The target was a DUF3006 domain-containing protein from Atopostipes, or possibly one domain of it, with the sequence: MKAVFEEINGDLAVFIVDNIQKIYHLPTAQLPSDIEIGDVFEVEITKDDQLNLLNNLPKERIRREQTARAKREALLKRSQNKKD

The starting design was a 94-residue minibinder: MEELVEQMGELTPEEVRFLSREYRRAFMRRGRRRYSRFRRRLEGKSPEEAIEIVAKASGEAGEAVYLAFKKTGDPMVAIYTVASFNEEFFELLQ

A model of the two together, with the target as the first chain:
């Protein structure tokens, strides 16, 4: 299961778990020091409904970014052609 | 504004969040203070109350903003995502 580091809100880091779009908070003190907003992690959810970070997935982040950018460009081009 | 509504309808929640983050970073260098005040107006409000404020401030783009909001439940994410398709949108939120 994967999650994205979405933002920092005060002392808490916000993570969004794929597919279920459920929000989890982790204390910022528990984060890897090199973490960046937008990083994709392999994660697990404990029986107590808590998020544990496993591996950083930099290739997955790049793939998602490229896919989303391409979709935005395609949608913009399609709308322009339709209006013309 | 029908274009924006169609565009928002085609995005997955993940795509909305990514485009919001990407555009927010570029925008914060230029318009951060306006949306910081907007963010303060939304403090303490439910997401439903917050989106009502944002959609009203968005004028004709309000339906598109609301559709983007339905994807993620976050009104600021919705604002930045719509702006990634229409940069003039941020100027209209003055």
């Amino acid at each position: 299961m994967k999650a994205v580091f979405e933002e920092i809100n005060g002392d808490l880091a916000v993570f969004i778990v794929d597919n279920i779009q459920k929000i989890y908070h982790l204390p910022t003190a528990q984060l890897p020091s090199d973490i960046e907003i937008g990083d994709v992690f392999e994660v697990e959810i404990t029986k107590d409904d808590q998020l544990n970070l496993l591996n950083n997935l930099p290739k997955e982040r790049i793939r998602r970014e490229q896919t989303a950018r391409a979709k935005r460009e395609a949608l913009l081009k399609r709308s322009q052609n339709k209006k013309d | 504004m029908e274009e924006l509504v169609e565009q928002m309808g085609e995005l997955t929640p993940e795509e909305v969040r990514f485009l919001s983050r990407e555009y927010r970073r570029a925008f914060m260098r230029r318009g951060r203070r306006r949306y910081s005040r907007f963010r303060r107006r939304l403090e303490g409000k439910s997401p439903e109350e917050a989106i009502e404020i944002v959609a009203k401030a968005s004028g004709e783009a309000g339906e598109a903003v609301y559709l983007a909001f339905k994807k993620t439940g976050d009104p600021m994410v919705a604002i930045y995502t719509v702006a990634s398709f229409n940069e003039e949108f941020f100027e209209l939120l003055q």

The site centred on a target helix rich in basic residues (Arg69, Lys71, Arg72, Arg78, Lys82), with nonpolar surface at Ala68, Leu75 and Leu76. Neighbouring target strands carried the acidic Glu6 and Glu7. The binder faced the site mainly with helices 1 and 2, and with Ser84 and Phe85 of helix 6. All structures and binding outcomes described here were predicted computationally, not measured. Each trial was built on and compared with the best design so far, called the reference.

Trial 1 introduced Glu3→Asp + Glu6→Arg + Arg24→Gln, and interaction with the target was predicted to be disfavoured. In binder helix 1, Glu6 had formed a salt bridge with target Lys82. Arginine instead hydrogen-bonded to target Ser79 and brought positive charge close to Arg78 and Lys82, a likely source of repulsion. Binder Asp3 still rested against target Ser79, and position 24 lost only a marginal contact with target Glu7.

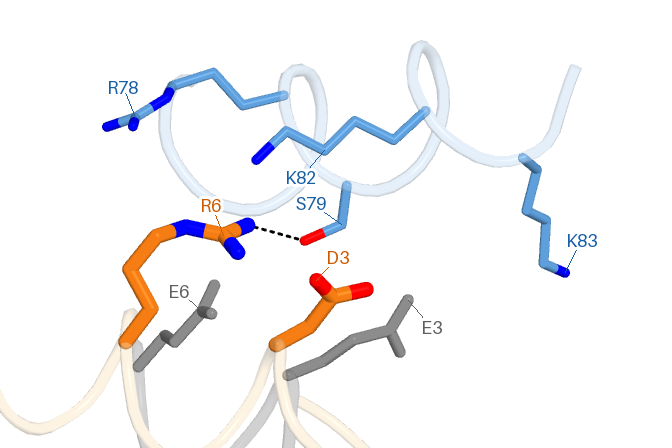
Glu3→Asp and Glu6→Arg near target Arg78, Ser79 and Lys82, with old side chains in gray, new ones in orange and target residues in blue. Dashes in these pictures mark polar contacts in a single prediction; the text counts only contacts that most of the models share.

In trial 2, Glu15→Tyr + Phe18→Arg + Arg21→Ser gave a far weaker predicted binder than the reference. These helix 2 positions had supplied salt bridges to target Lys71 and Glu6 and, through Phe18, packing against target Glu65, Ala68 and Arg69. The variant could not be placed reliably, so its contacts were unknown, but removing both charge pairs probably contributed.

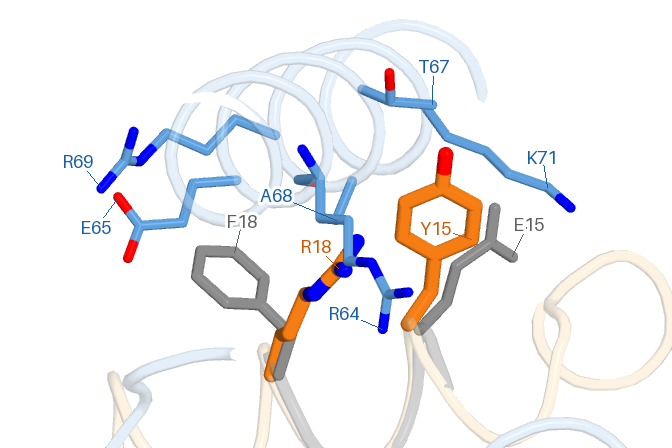
Phe18→Arg and Glu15→Tyr overlaid on the reference pose, near target Glu65, Ala68, Arg69 and Lys71.

In trial 3, the predicted effect of Glu3→Met + Glu10→Arg + Arg24→Gln on binding was strongly negative. Binder Glu10, in helix 1, had paired with target Arg78, lain against Leu75 and made a backbone hydrogen bond to Lys71. Reversing its charge beside this basic surface was a plausible cause, although no dependable model of the complex emerged.

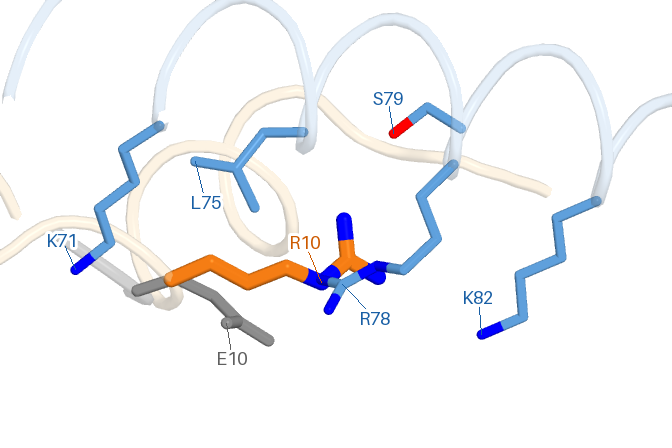
Glu10→Arg overlaid on the reference pose, near target Lys71, Leu75 and Arg78.

Under Phe27→Asn + Glu60→Asp + Phe69→Tyr, in trial 4, the modelled interaction was essentially unaffected. These positions, in binder helices 2 and 5, made no consistent contact with the target before or after mutation. The starting design remained the reference.

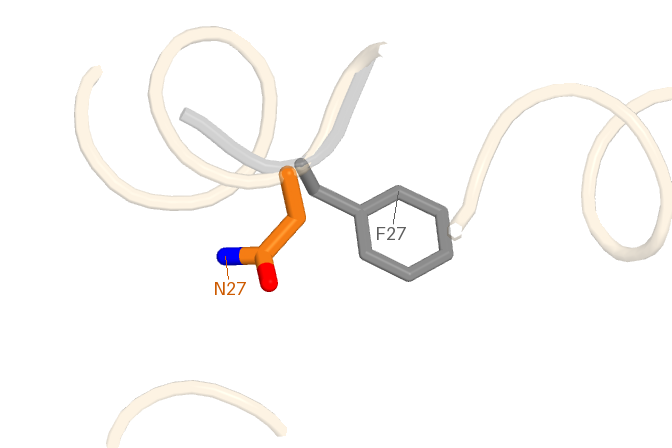
Phe27→Asn, with no target residue near enough to be drawn.

In trial 5, Gln7→Met + Glu14→Asp + Phe90→Leu gave a stronger predicted binder than the reference. In binder helix 1, Gln7 had hydrogen-bonded to target Ser79, whereas methionine lay across Leu75 and Leu76, a patch suited to a flexible nonpolar side chain. Target Ser79 gained a hydrogen bond from binder Glu3 instead. Binder Asp14 hydrogen-bonded to target Gln21, though near the like-charged Asp18, and position 90 stayed out of the interface. Met7 seemed the likeliest contributor but was not tested alone. All three mutations were carried forward.

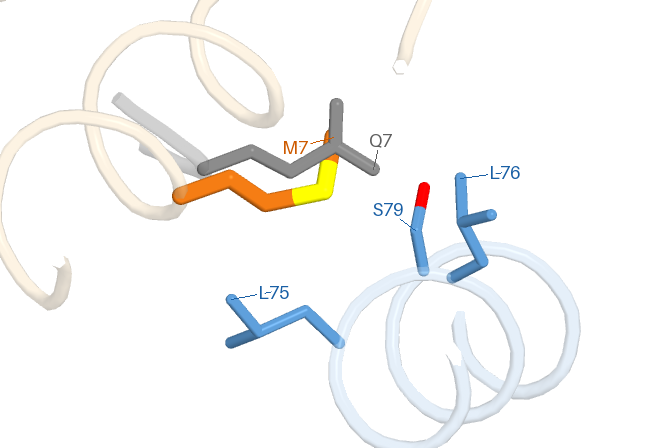
Gln7→Met near target Leu75, Leu76 and Ser79.

In trial 6, Glu3→Leu + Glu10→Phe + Pro13→Gly had a large negative effect on computed binding. Binder Phe10 kept the contacts with target Lys71 and Leu75 but could not form the salt bridge to Arg78. Binder Leu3 touched target Arg78 and Ser79 without the former hydrogen bond, and binder positions 13 and 14 lost their respective packing and hydrogen bond with target Gln21. Gains elsewhere, including a salt bridge from binder Asp14 to target Arg64, apparently did not compensate.

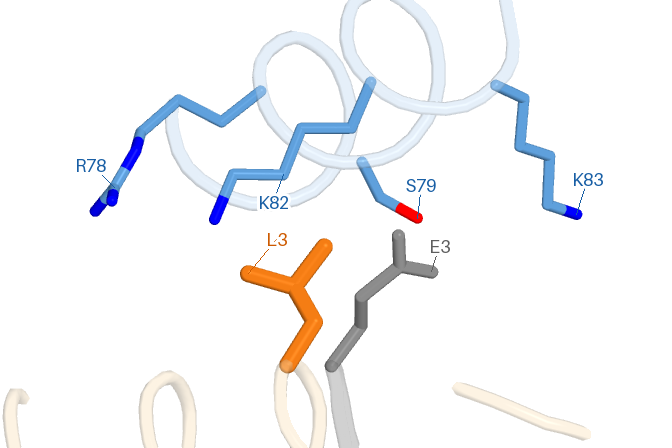
Glu3→Leu near target Arg78, Ser79 and Lys82.

With Met7→Ala + Asp14→Ser + Ile51→Leu, in trial 7, the predicted interaction was disfavoured. The short Ala7 touched target Leu75 but no longer reached Leu76, suggesting poorer coverage of the nonpolar patch. Binder Ser14 only grazed target Asp18 and Gln21, while Leu51 lay outside the interface. Binder Glu3 also lost its hydrogen bond to target Ser79, and binder Glu10 its packing against Leu75.

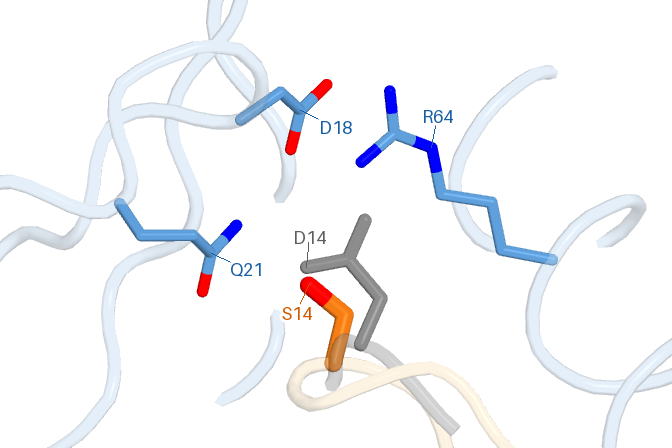
Asp14→Ser near target Asp18, Gln21 and Arg64.

In trial 8, the Met7→Glu + Ile51→Leu + Phe69→Tyr variant was expected to bind far more weakly than the reference. Of these positions, only 7 contacted the target. Glutamate there lost target Leu76 and set a charged side chain against Leu75, probably a poor match despite the basic surroundings. The hydrogen bonds from binder Glu3 and Asp14 to target Ser79 and Gln21 also disappeared.

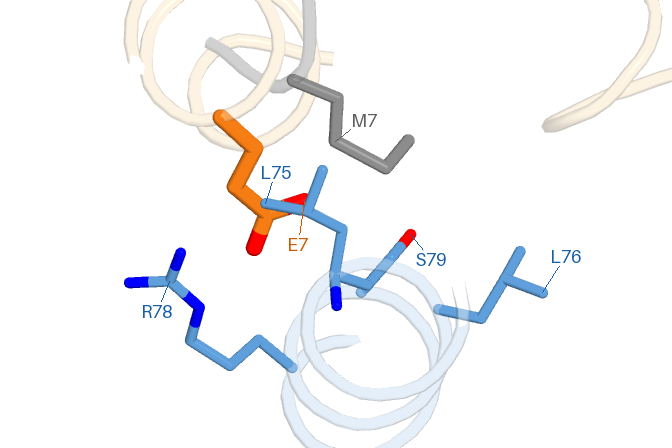
Met7→Glu near target Leu75, Leu76, Arg78 and Ser79.

In trial 9, the modelled effect of Glu3→Trp + Glu6→Phe + Phe85→Tyr on binding was strongly negative. The new aromatic residues in binder helix 1 rested against target Ser79 and Arg78, but gave up the hydrogen bond to Ser79 and the salt bridge to Lys82. In binder helix 6, Tyr85 kept contact with target Arg72 and Leu76 but lost Leu75. Either the missing polar contacts or the added hydroxyl could have been responsible.

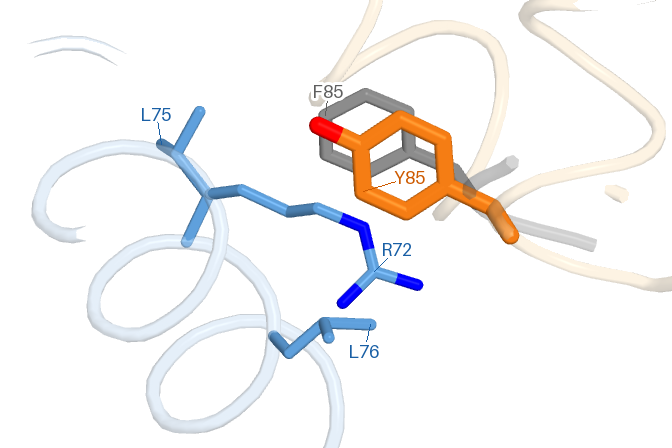
Phe85→Tyr near target Arg72, Leu75 and Leu76.

Under Pro13→Ser + Arg17→Val + Phe85→Ile, in trial 10, interaction was predicted to be heavily disfavoured. Binder Pro13 and Arg17 had both contacted target Gln21, with Arg17 also touching target Glu6 and Ile16, while binder Phe85 had spanned target Arg72, Leu75 and Leu76. Smaller branched side chains may have failed to cover these surfaces, but the variant's placement was too uncertain to tell.

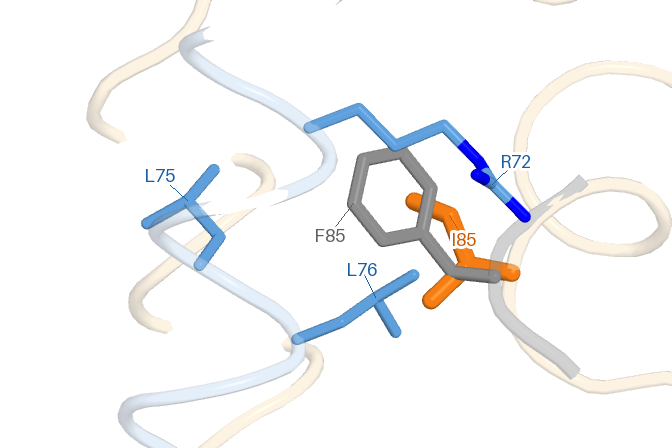
Phe85→Ile overlaid on the reference pose, near target Arg72, Leu75 and Leu76.

In trial 11, Glu15→Gln + Ser84→Lys + Phe85→Val gave a much weaker predicted binder than the reference. The mutations neutralised the partner of target Lys71, added positive charge at a position that had made a backbone hydrogen bond to target Arg72, and removed the ring beside the target's leucine pair. Each was a possible liability, and no reliable bound geometry was available to distinguish them.

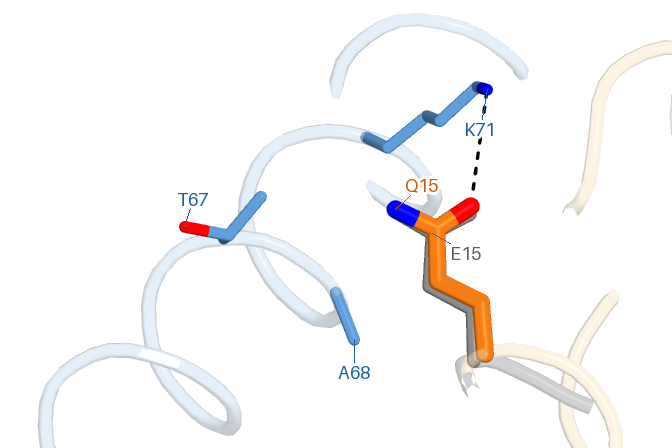
Glu15→Gln near target Thr67, Ala68 and Lys71.

In trial 12, the computed effect of Glu6→Asp + Met7→Leu + Ser36→Ala on binding was strongly negative. Binder Asp6 kept its charge but, being one methylene shorter, no longer paired with target Lys82. Binder Leu7 remained nonpolar but touched only target Leu75, and binder Glu3 lost its packing against Ser79. Position 36 had no steady contact in either form. The result suggested that reach and shape mattered in helix 1 as well as chemical class.

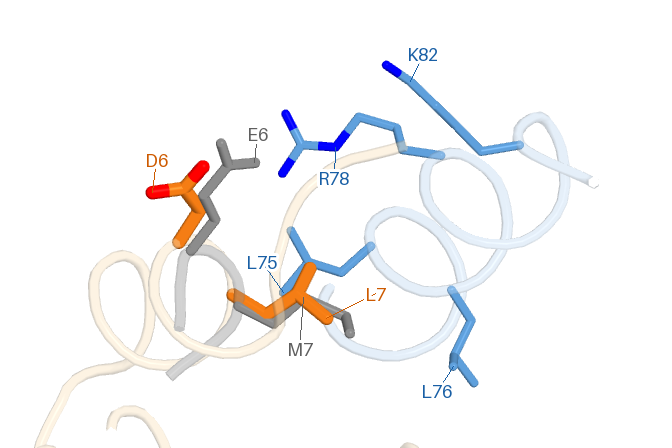
Met7→Leu and Glu6→Asp near target Leu75, Leu76, Arg78 and Lys82.

With Val16→Ile + Phe18→Ile + Tyr23→Gln, in trial 13, the predicted interaction was greatly favoured. In binder helix 2, Phe18 had lain against target Glu65, Ala68 and Arg69, whereas isoleucine contacted Arg64, Glu65 and Ala68. Binder Leu11, Leu19 and Arg21 gained packing against target Leu75, Ala68 and Val4, respectively. Binder Asp14 lost both its hydrogen bond to target Gln21 and its proximity to Asp18, and binder Arg17 left target Glu6. The smaller residue at 18 may have let the helix settle more closely, although positions 16 and 23, neither in steady contact with the target, could have acted through the binder's fold. This variant became the reference.

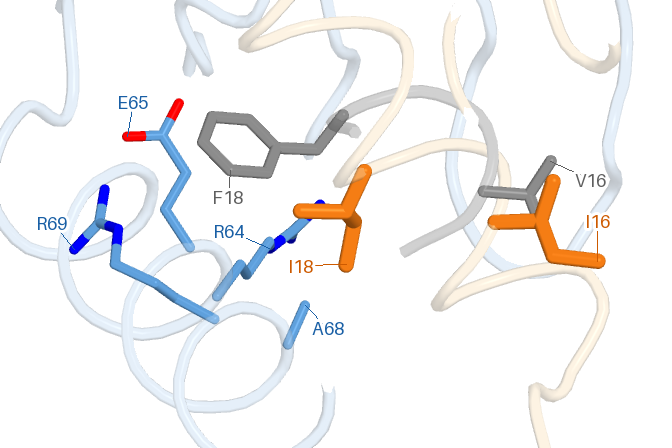
Phe18→Ile and Val16→Ile, with target Arg64, Glu65, Ala68 and Arg69.

In trial 14, the Glu15→Trp + Glu22→Arg + Arg25→Glu variant was a far weaker predicted binder than the reference. The three original helix 2 residues had formed salt bridges with target Lys71, Arg69 and Glu65, respectively. Binder Glu22 and Arg25 had also lain near like charges, target Glu65 and Arg61, but any relief from reversing them was presumably outweighed by the loss of those pairs. No trustworthy pose was obtained.

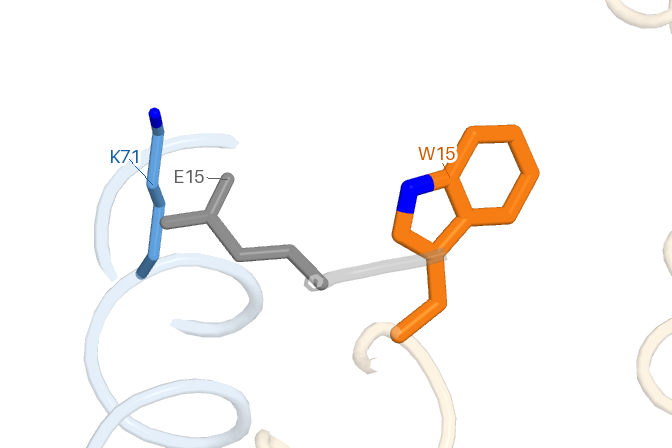
Glu15→Trp overlaid on the reference pose, near target Lys71.

In trial 15, Glu6→Gln + Glu22→Trp + Arg25→Tyr had a large negative effect on predicted binding. Binder Gln6 merely brushed target Arg78 and Lys82, and binder Trp22 lay against target Glu65 without the bridge to Arg69. Tyr25 kept none of the arginine's contacts, which had included packing with target Glu36 and Ile37 and a hydrogen bond to the Ile37 backbone. Binder Arg21 also withdrew from target Val4, Ile37 and Gly38. Neutral side chains appeared to be poor substitutes at these charge-paired positions.

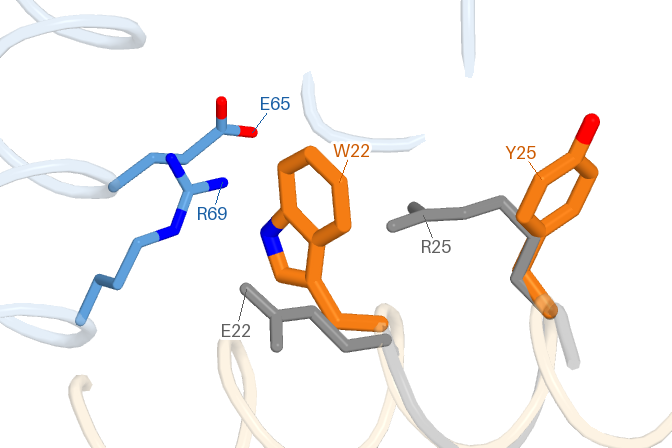
Arg25→Tyr and Glu22→Trp near target Glu65 and Arg69, with the reference binder overlaid on the variant's pose.

Under Glu22→Asp + Arg25→Lys + Tyr35→Val, in trial 16, the modelled interaction was disfavoured. Binder Asp22 preserved the salt bridge to target Arg69, but Lys25 retained only the unfavourable proximity to target Arg61, suggesting that arginine's guanidinium group offered more than charge. In binder helix 3, Val35 lost the tyrosine's hydrogen bond to target Glu7 and its packing against Glu7 and Ile37. Binder Met7 and Arg21 also lost some packing.

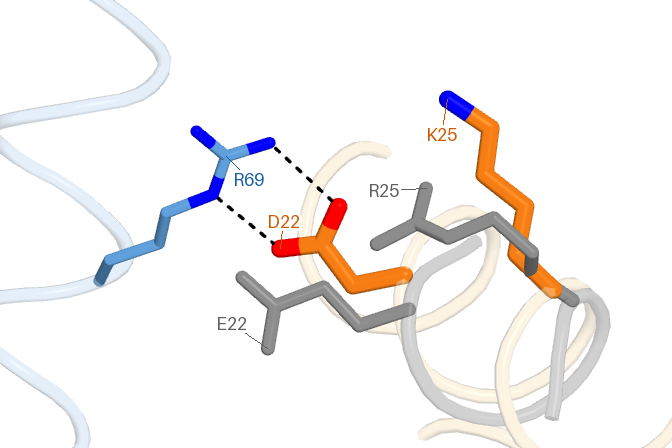
Arg25→Lys and Glu22→Asp near target Arg69, with the reference binder overlaid on the variant's pose.

In trial 17, Glu3→Asp + Leu19→Glu + Tyr35→Lys gave a much weaker predicted binder than the reference. Binder Asp3 kept its contacts with target Ser79. In helix 2, Glu19 gained a salt bridge to target Arg72 but lost Ala68, and neighbouring binder Ile18 came away from target Arg64 and Glu65. Binder Lys35 made no lasting contact, despite the opposite charge of target Glu7. The new charge pair probably could not repay the lost leucine and tyrosine contacts.

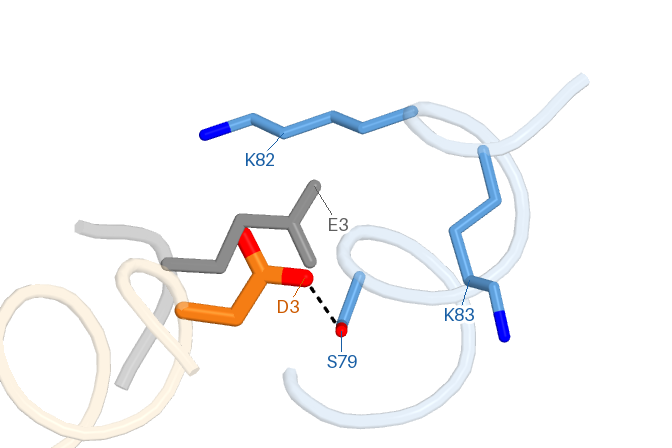
Glu3→Asp near target Ser79, Lys82 and Lys83.

The best design overall came from trial 13 and carried Gln7→Met + Glu14→Asp + Val16→Ile + Phe18→Ile + Tyr23→Gln + Phe90→Leu. Its interface was modelled with confidence, and it was predicted to bind far better than the start. Its sequence was: MEELVEMMGELTPDEIRILSREQRRAFMRRGRRRYSRFRRRLEGKSPEEAIEIVAKASGEAGEAVYLAFKKTGDPMVAIYTVASFNEEFLELLQ

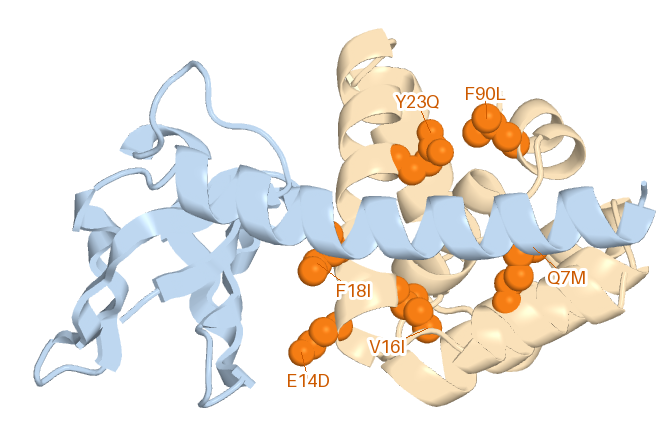
The whole final complex, with the target in pale blue, the binder in pale orange and side chains that differ from the start as orange spheres.

Along the target helix, the predictions favoured nonpolar packing bordered by long acidic side chains. Binder Met7, Leu11 and Phe85 covered the target's Leu75 and Leu76 patch, while binder Ile18 and Leu19 met target Ala68. Binder glutamates at 6, 10, 15 and 22 paired with target Lys82, Arg78, Lys71 and Arg69, respectively, and binder Glu3 hydrogen-bonded to target Ser79. Toward the target's strands and loops, the favoured design presented the opposite charge: binder Arg21, Arg24, Arg25, Arg29 and Arg39, together with Met28 and Tyr35, engaged the surface around target Glu6, Glu7, Glu36 and Ile37.

Because mutations were always made in groups, preferences at single positions remained inferences. With that limit, the predictions favoured keeping methionine at 7, aliphatic residues at 18 and 19, arginine at 25, tyrosine at 35 and phenylalanine at 85. They argued against neutralising or reversing the paired charges, placing acids at 7 or 19, and assuming that a similar residue, such as aspartate at 6, leucine at 7 or lysine at 25, would preserve the same contacts.